The target was the CGNR zinc finger domain-containing protein from Streptomyces.

Target sequence: MRHAFPGGTPALDFSGTLRFRHRVEPQEDLDSPESLGCWFRECGITERDIPCGAADLREAVTLREAIHRLVAARMSGEVYDRDALALVNEHARQPTPVPQLTETGRHVEATVGQALACVARDAVGVLGDPDVPLKECAAPDCSQIFVDRSRGARREWCAMDPCGNRIKAAAYRARKRVSGQGERRRVR

Starting minibinder sequence: MRLRYYLRYRFRTENGVRVLDVDRAYDVDEDTEREAYEEFLLAAYEAWKEFRRRHGGRLLPKSFRVER

A model of the two together, with the target as the first chain:
Amino acid sequence: MRHAFPGGTPALDFSGTLRFRHRVEPQEDLDSPESLGCWFRECGITERDIPCGAADLREAVTLREAIHRLVAARMSGEVYDRDALALVNEHARQPTPVPQLTETGRHVEATVGQALACVARDAVGVLGDPDVPLKECAAPDCSQIFVDRSRGARREWCAMDPCGNRIKAAAYRARKRVSGQGERRRVR
Amino acid sequence: MRLRYYLRYRFRTENGVRVLDVDRAYDVDEDTEREAYEEFLLAAYEAWKEFRRRHGGRLLPKSFRVER
């Protein structure tokens, strides 16, 4: 898969397509209209990559940032930004994809607008339920927010790969540097 | 060159929001910058584990900054 889905819901996965938000230069995974179409398919909203244009990409990124602002506000106990709230609700009012049953199984045709409506409605569902346990990844530089449904709410990472594994690898390399100081060198 | 990493963890606890600041500076060149970053990640994670062990709480959105 080209994209990662560590959030536990489409809205949080979508918000997470801008990675490492705390950095001076965050990483943009929605870097082309093609990438957006791929994201909808890999997320499971569409069955195939759908045609996306530059305007669709700009609209998607705008919605993503509105969702992120609302999620961050919910987590911090702050008031929702009115413009972000209005934008998410506007997308959520739009039609979503309508699945059909065929002789070969489930079939769904979708437009970009319908796919974005699906994401926006997921955001409304997540944010509208106060019992949804939202967490930010514990990795120092990661900004991914996820739903922690684990027993006792003990999940620390949005995913073991890359966040959990990065910390383990860094610890291993640090230990090897100490061990390597005593290693004997061979002479020819 | 001098890099400074600054990270503020915030935790919602029964007694309100608690803050853990992790602030480290490293003298690096183009060959050692990655190692400095990894050392910062470890220092921040170990500080976070110890803080959470002592005080508990739910992690809120954090702040992270790099200064050259």

All structures and binding outcomes described here were computed, not measured.

The first mutant of the binder, Arg12Tyr/Tyr37Phe/Arg52Phe, was predicted to bind much worse than the starting sequence. It could not be placed reliably on the target. The mutations removed the hydroxyl that hydrogen-bonded to target Asp141 and the charge that paired with target Glu156, so lost polar contacts were a plausible cause.

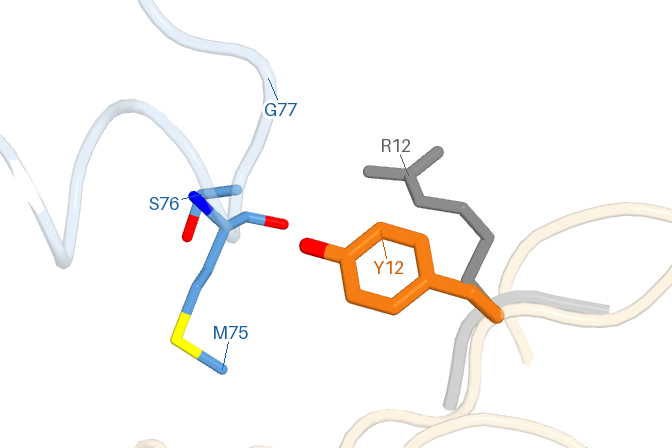
Arg12Tyr, overlaid on the earlier pose near target Met75, Ser76 and Gly77, with the old side chain gray, the new one orange and target residues blue. Dashes in these pictures mark polar contacts in a single prediction; a bond that most other predictions lack is treated as absent in the text.

Ala43Leu left predicted binding essentially unchanged. Neither side chain at this helix position made steady contact with the target, and the starting sequence remained the parent.

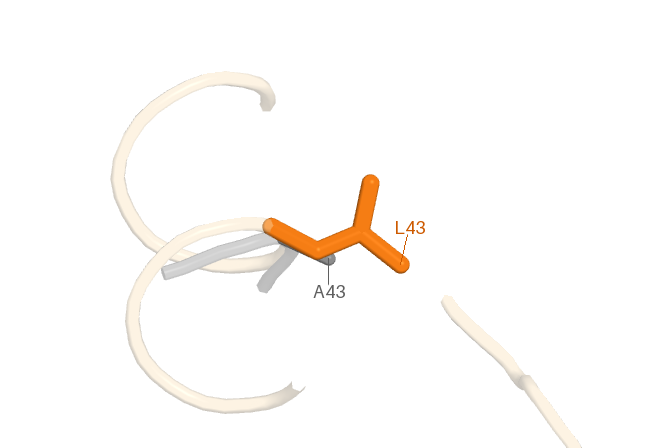
Ala43Leu, with no target residue close enough to be drawn.

With Glu39Tyr/Leu41Lys/Lys62Arg, predicted affinity was lower, and the binding mode was uncertain. In the parent, Glu39 formed a salt bridge with target Arg177, and Leu41 lay against target Pro140 and Ile167, a nonpolar patch likely to disfavor lysine. Binder Lys62 paired with target Glu136 and hydrogen-bonded to the backbone of Cys137, Ala139 and Cys142, an arrangement the broader arginine might not have fitted.

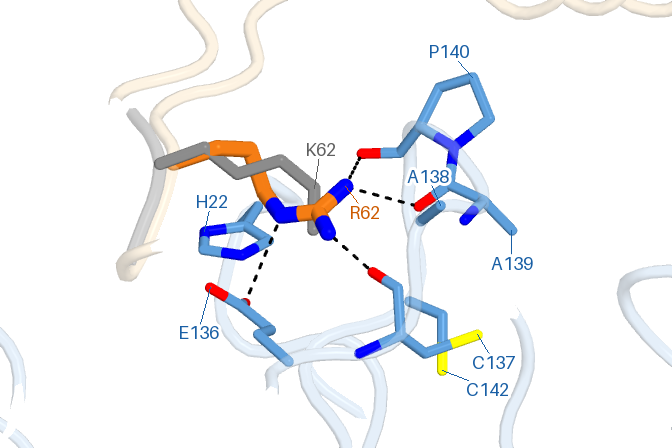
Lys62Arg beside target His22, Glu136, Cys137 to Pro140, and Cys142.

Val28Ala/Glu35Arg/Trp48Tyr was predicted to bind better and became the parent sequence. The contacts did not explain the gain. Binder position 28 stayed clear of the target, Tyr48 rested on target Ala138 and Glu156 as tryptophan had, and Arg35 still touched target Arg177 but replaced a salt bridge with like charges.

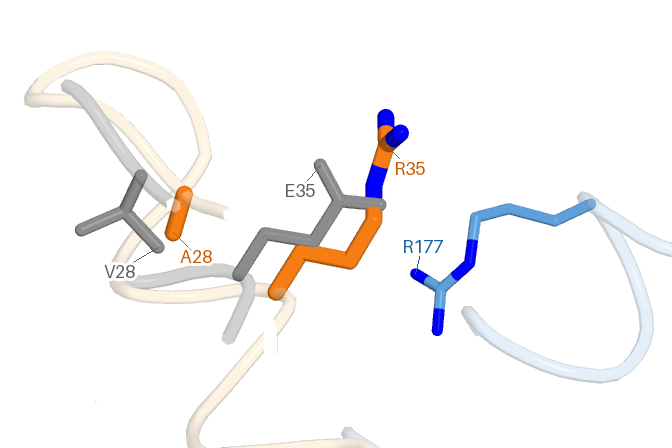
Glu35Arg and Val28Ala, shown with target Arg177.

For Tyr9Phe/Arg12Lys/Phe40Trp, predicted binding was about the same, and the parent was kept. Binder positions 9 and 12 lost hydrogen bonds to the backbone of target Ala138 and Ser76, respectively. The larger Trp40 gained packing against target Pro140 and Asp141, which may have offset those losses.

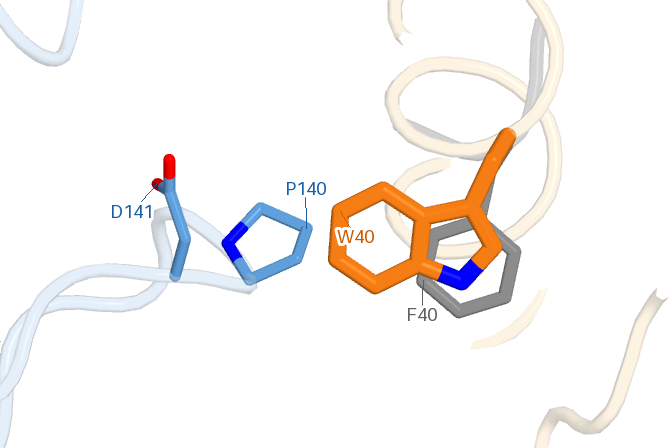
Phe40Trp next to target Pro140 and Asp141.

Leu42Val improved predicted binding and was carried forward. Like leucine, valine sat against Ala170 and Ala171 on a target helix. Elsewhere, binder Leu41 gained contact with target Asp141, and binder Arg34 no longer lay near the like charge of target Arg173. The shorter side chain may have let the two helices settle together more comfortably.

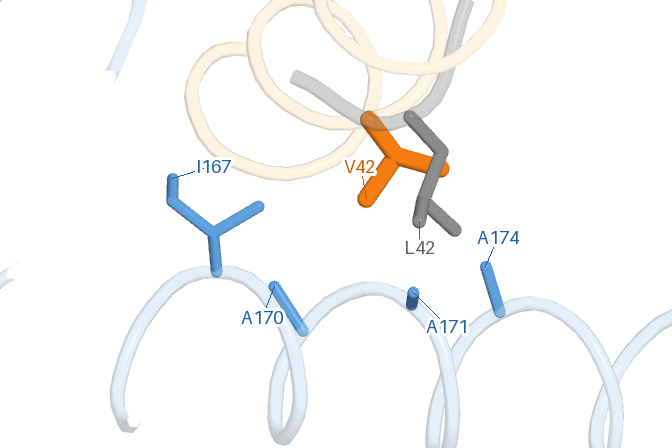
Leu42Val facing target Ile167, Ala170, Ala171 and Ala174.

Predicted affinity was far lower for Tyr37Trp/Leu60Gln/Lys62Gln, which had no dependable binding mode. The mutant gave up the hydroxyl that bonded to target Arg23 and Asp141, the leucine that covered target Met75, and the charge that paired with target Glu136. Any of these losses could have contributed.

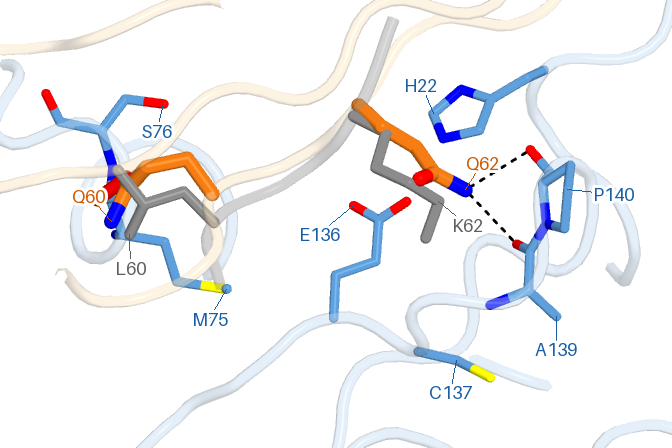
Lys62Gln and Leu60Gln among target His22, Met75, Ser76, Glu136 and neighboring residues.

Tyr37Lys alone greatly reduced predicted binding. The tyrosine had packed against target Asp141 and hydrogen-bonded to both it and Arg23. Lysine formed a salt bridge with Asp141 but brought a positive charge close to Arg23. This pair of opposite charges appeared to suit a neutral hydroxyl, which can both donate and accept hydrogen bonds.

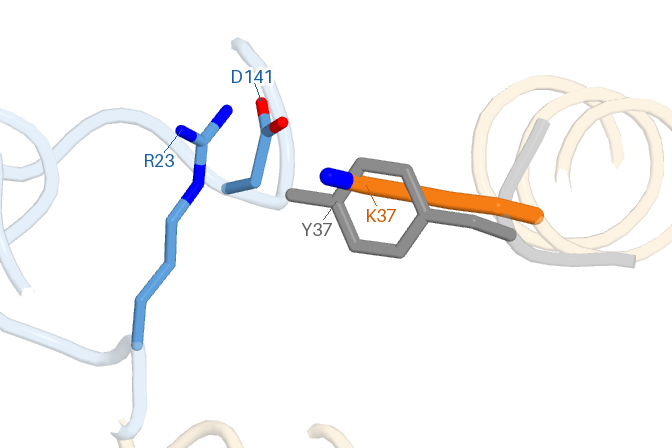
Tyr37Lys with target Arg23 and Asp141.

The Leu60Glu mutant was predicted to bind worse. Leucine in this binder loop had rested on target Met75, whereas glutamate only grazed Met75 and Glu136. Binder Arg12 and Arg58 also lost hydrogen bonds to the target backbone, suggesting that the hydrophobic contact helped seat this edge of the interface.

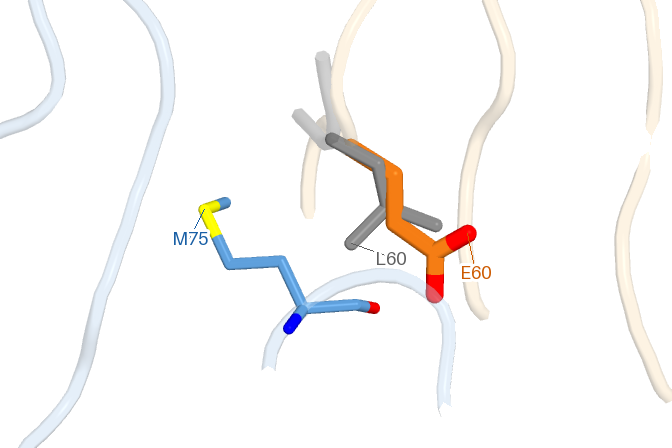
Leu60Glu beside target Met75.

Tyr37Lys/Glu39Ile/Arg58Trp showed a large drop in predicted affinity, and its position on the target was unresolved. Tyr37Lys had been costly alone and may have sufficed to cause this. The other mutations replaced the salt-bridge partner of target Arg177 and the arginine that lay along target Leu134 and Lys135.

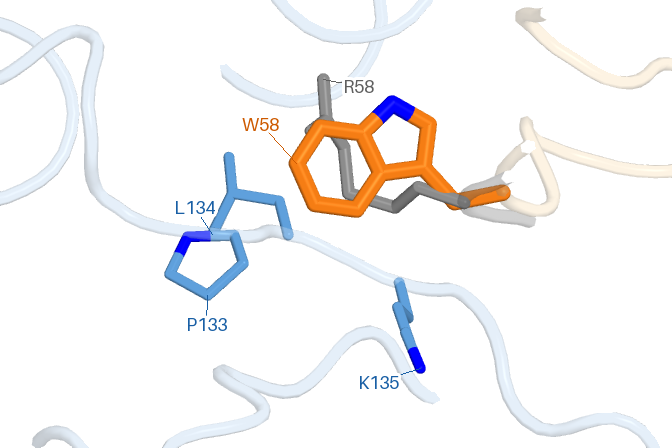
Arg58Trp near target Pro133, Leu134 and Lys135.

With Arg12Val, predicted binding was reduced. Arginine had reached from the binder's first strand to the backbone of target Met75, while valine made no steady contact, and binder Arg58 and Leu59 lost some packing. Lysine had been tolerated here in a triple mutant without a backbone hydrogen bond, so length or positive charge may have mattered more than the bond itself.

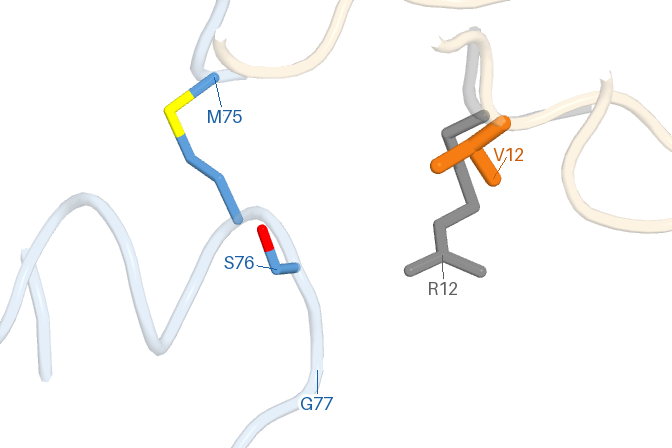
Arg12Val near target Met75, Ser76 and Gly77.

Glu38Arg/Val42Met/Leu60Ser was predicted to bind much worse. Reversing the charge at binder position 38 removed a salt bridge with target Arg173 and packing against Ala170. The longer Met42 touched target Ala174 in place of Ala171, and Ser60 traded hydrophobic contact with target Met75 for a hydrogen bond to its backbone. Their individual effects could not be separated.

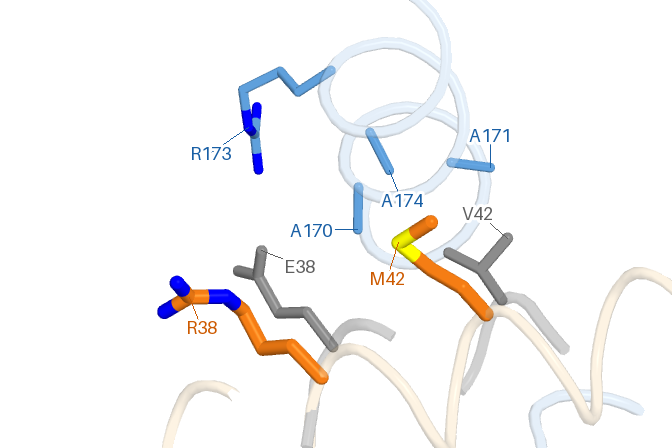
Val42Met and Glu38Arg opposite target Ala170, Ala171, Arg173 and Ala174.

Leu41Ile/Ala44Gln/Tyr45Asn sharply lowered predicted affinity. Binder Ile41 and Gln44 both kept contact with target Pro140, but the small, polar Asn45 lost the tyrosine's packing against target Trp157 and Ile167 and its hydrogen bond to Glu156. Binder Tyr37 also came away from target Asp141. Uncovering the hydrophobic patch was a likely contributor.

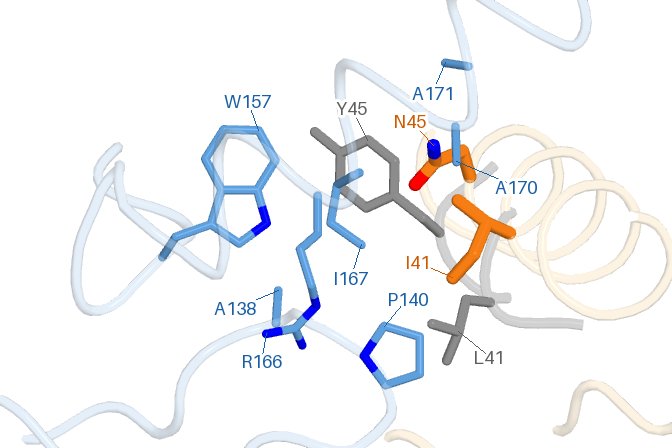
Leu41Ile and Tyr45Asn near target Pro140, Trp157, Ile167 and surrounding residues.

For Glu39Ile/Leu41Tyr/Val42Ala, predicted affinity was lower. Binder Tyr41 spread onto target Ala139, Arg166 and Ala170, but Ile39 could not form the salt bridge with target Arg177, and Ala42 no longer reached target Ala171. The wider aromatic contact apparently did not make up for these changes.

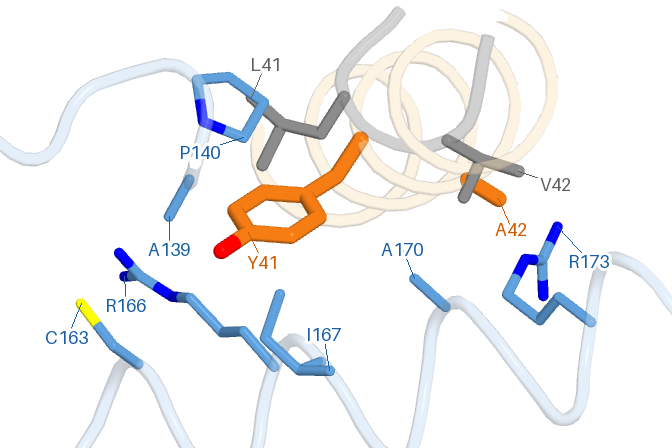
Leu41Tyr and Val42Ala with target Ala139, Pro140, Arg166, Ile167, Ala170 and nearby residues.

Tyr9Trp/Phe11Val/Ala43Leu was predicted to bind much better and became the parent sequence. On the binder's first strand, Trp9 exchanged a hydrogen bond to the backbone of target Ala138 for packing against Ala138 and Pro140, and binder Tyr45 also gained contact with Pro140. Val11 and Leu43 did not steadily touch the target, and Ala43Leu had been neutral earlier. Fuller burial of the target loop by tryptophan was thus a plausible explanation, although no mutant isolated it.

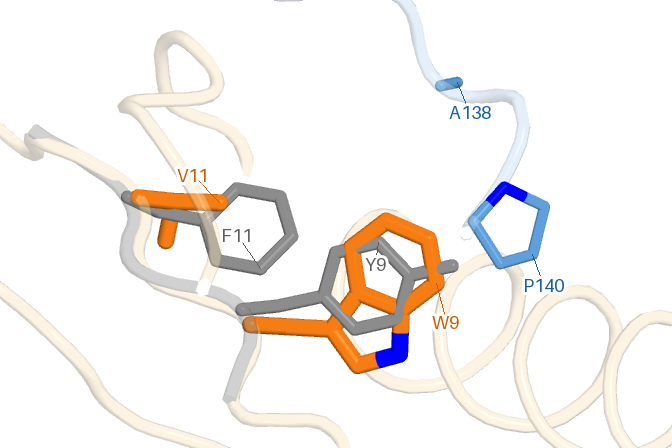
Tyr9Trp and Phe11Val, shown with target Ala138 and Pro140.

Predicted binding was greatly reduced for Arg12Lys/Val42Phe/Lys62Leu, with no reliable placement on the target. Leucine at binder position 62 could supply neither the salt bridge to target Glu136 nor side-chain hydrogen bonds to the adjoining backbone. Phenylalanine may also have been too bulky for the space opposite target Ala170 and Ala171.

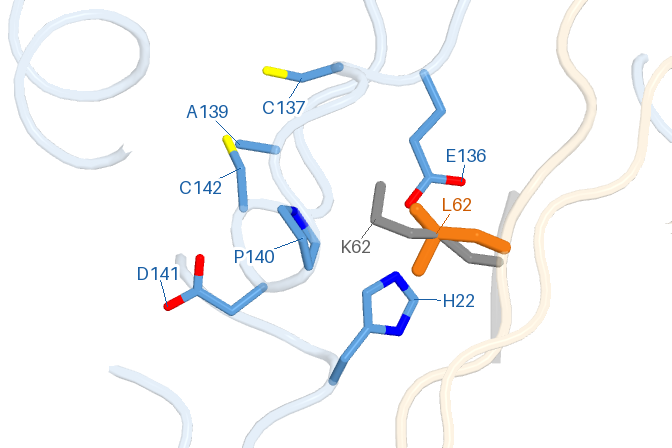
Lys62Leu among target His22, Glu136, Cys137 and Ala139 to Cys142.

Tyr45Phe/Tyr48Arg/Arg52Tyr was predicted to bind worse. Binder Phe45 preserved the contacts with target Pro140, Trp157 and Ile167. Arg48 took over the salt bridge to target Glu156, while Tyr52 only brushed target Ala153. Glu156 was left with one polar partner where it had had two, which may have accounted for the decline.

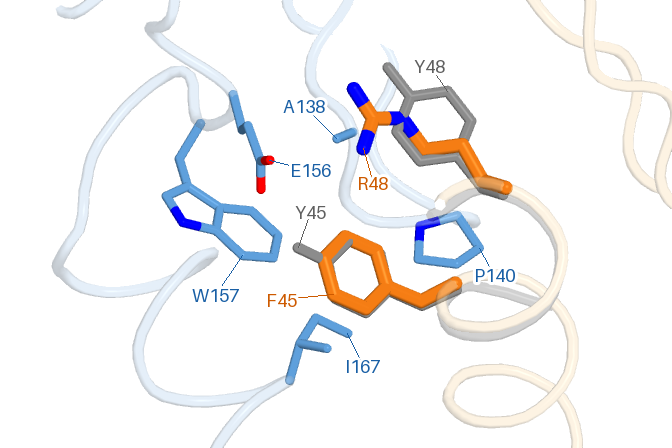
Tyr45Phe and Tyr48Arg with target Ala138, Pro140, Glu156, Trp157 and Ile167.

Val42Ile/Tyr45Ile/Pro61Asp had a far lower predicted affinity and an uncertain binding mode. The mutations enlarged the side chain facing target Ala170 and Ala171, removed the ring covering target Trp157 and Ile167, and put a charge where proline had met target Met75. Each could have disturbed nonpolar packing.

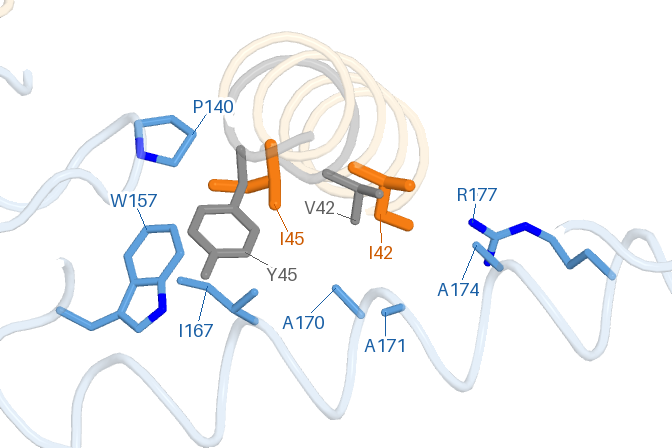
Tyr45Ile and Val42Ile near target Pro140, Trp157, Ile167, Ala170, Ala171, Ala174 and Arg177.

The best design overall carried Tyr9Trp/Phe11Val/Val28Ala/Glu35Arg/Leu42Val/Ala43Leu/Trp48Tyr. It was predicted to bind much better than the starting sequence, with a confidently modelled interface.

Final sequence: MRLRYYLRWRVRTENGVRVLDVDRAYDADEDTERRAYEEFLVLAYEAYKEFRRRHGGRLLPKSFRVER

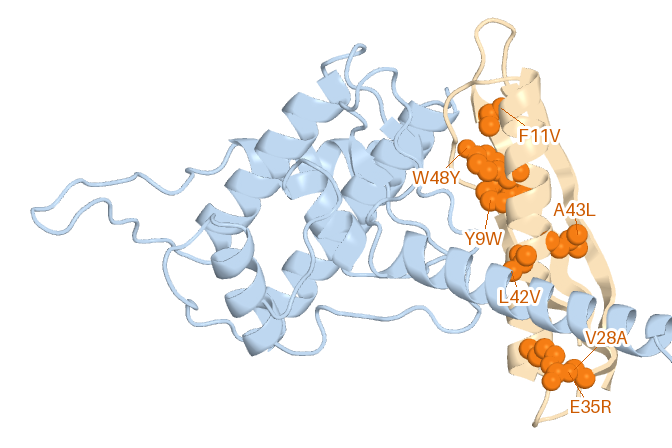
The final complex, with the target pale blue, the binder pale orange and side chains that differ from the start as orange spheres.

The predictions favored a binder that covered the target's Ala138 to Pro140 loop and the neighboring Trp157 and Ile167 with nonpolar surface, supplied by Leu7, Trp9, Leu41 and the ring of Tyr45. They preferred a compact valine at binder position 42, opposite target Ala170 and Ala171, and hydrophobic Leu60 and Pro61 against target Met75. Among the binder's polar residues, the favored set was Tyr37 for target Arg23 and Asp141, Lys62 for Glu136 and the adjoining backbone, Tyr48 and Arg52 for Glu156, Glu38 and Glu39 for Arg173 and Arg177, and a long, basic side chain at position 12.

Single mutations argued most directly against lysine at binder position 37, glutamate at 60 and valine at 12. On the weaker evidence of combined mutations, the predictions also disfavored replacing Lys62, losing the aromatic ring at 45, enlarging Val42, and removing the acids at 38 and 39.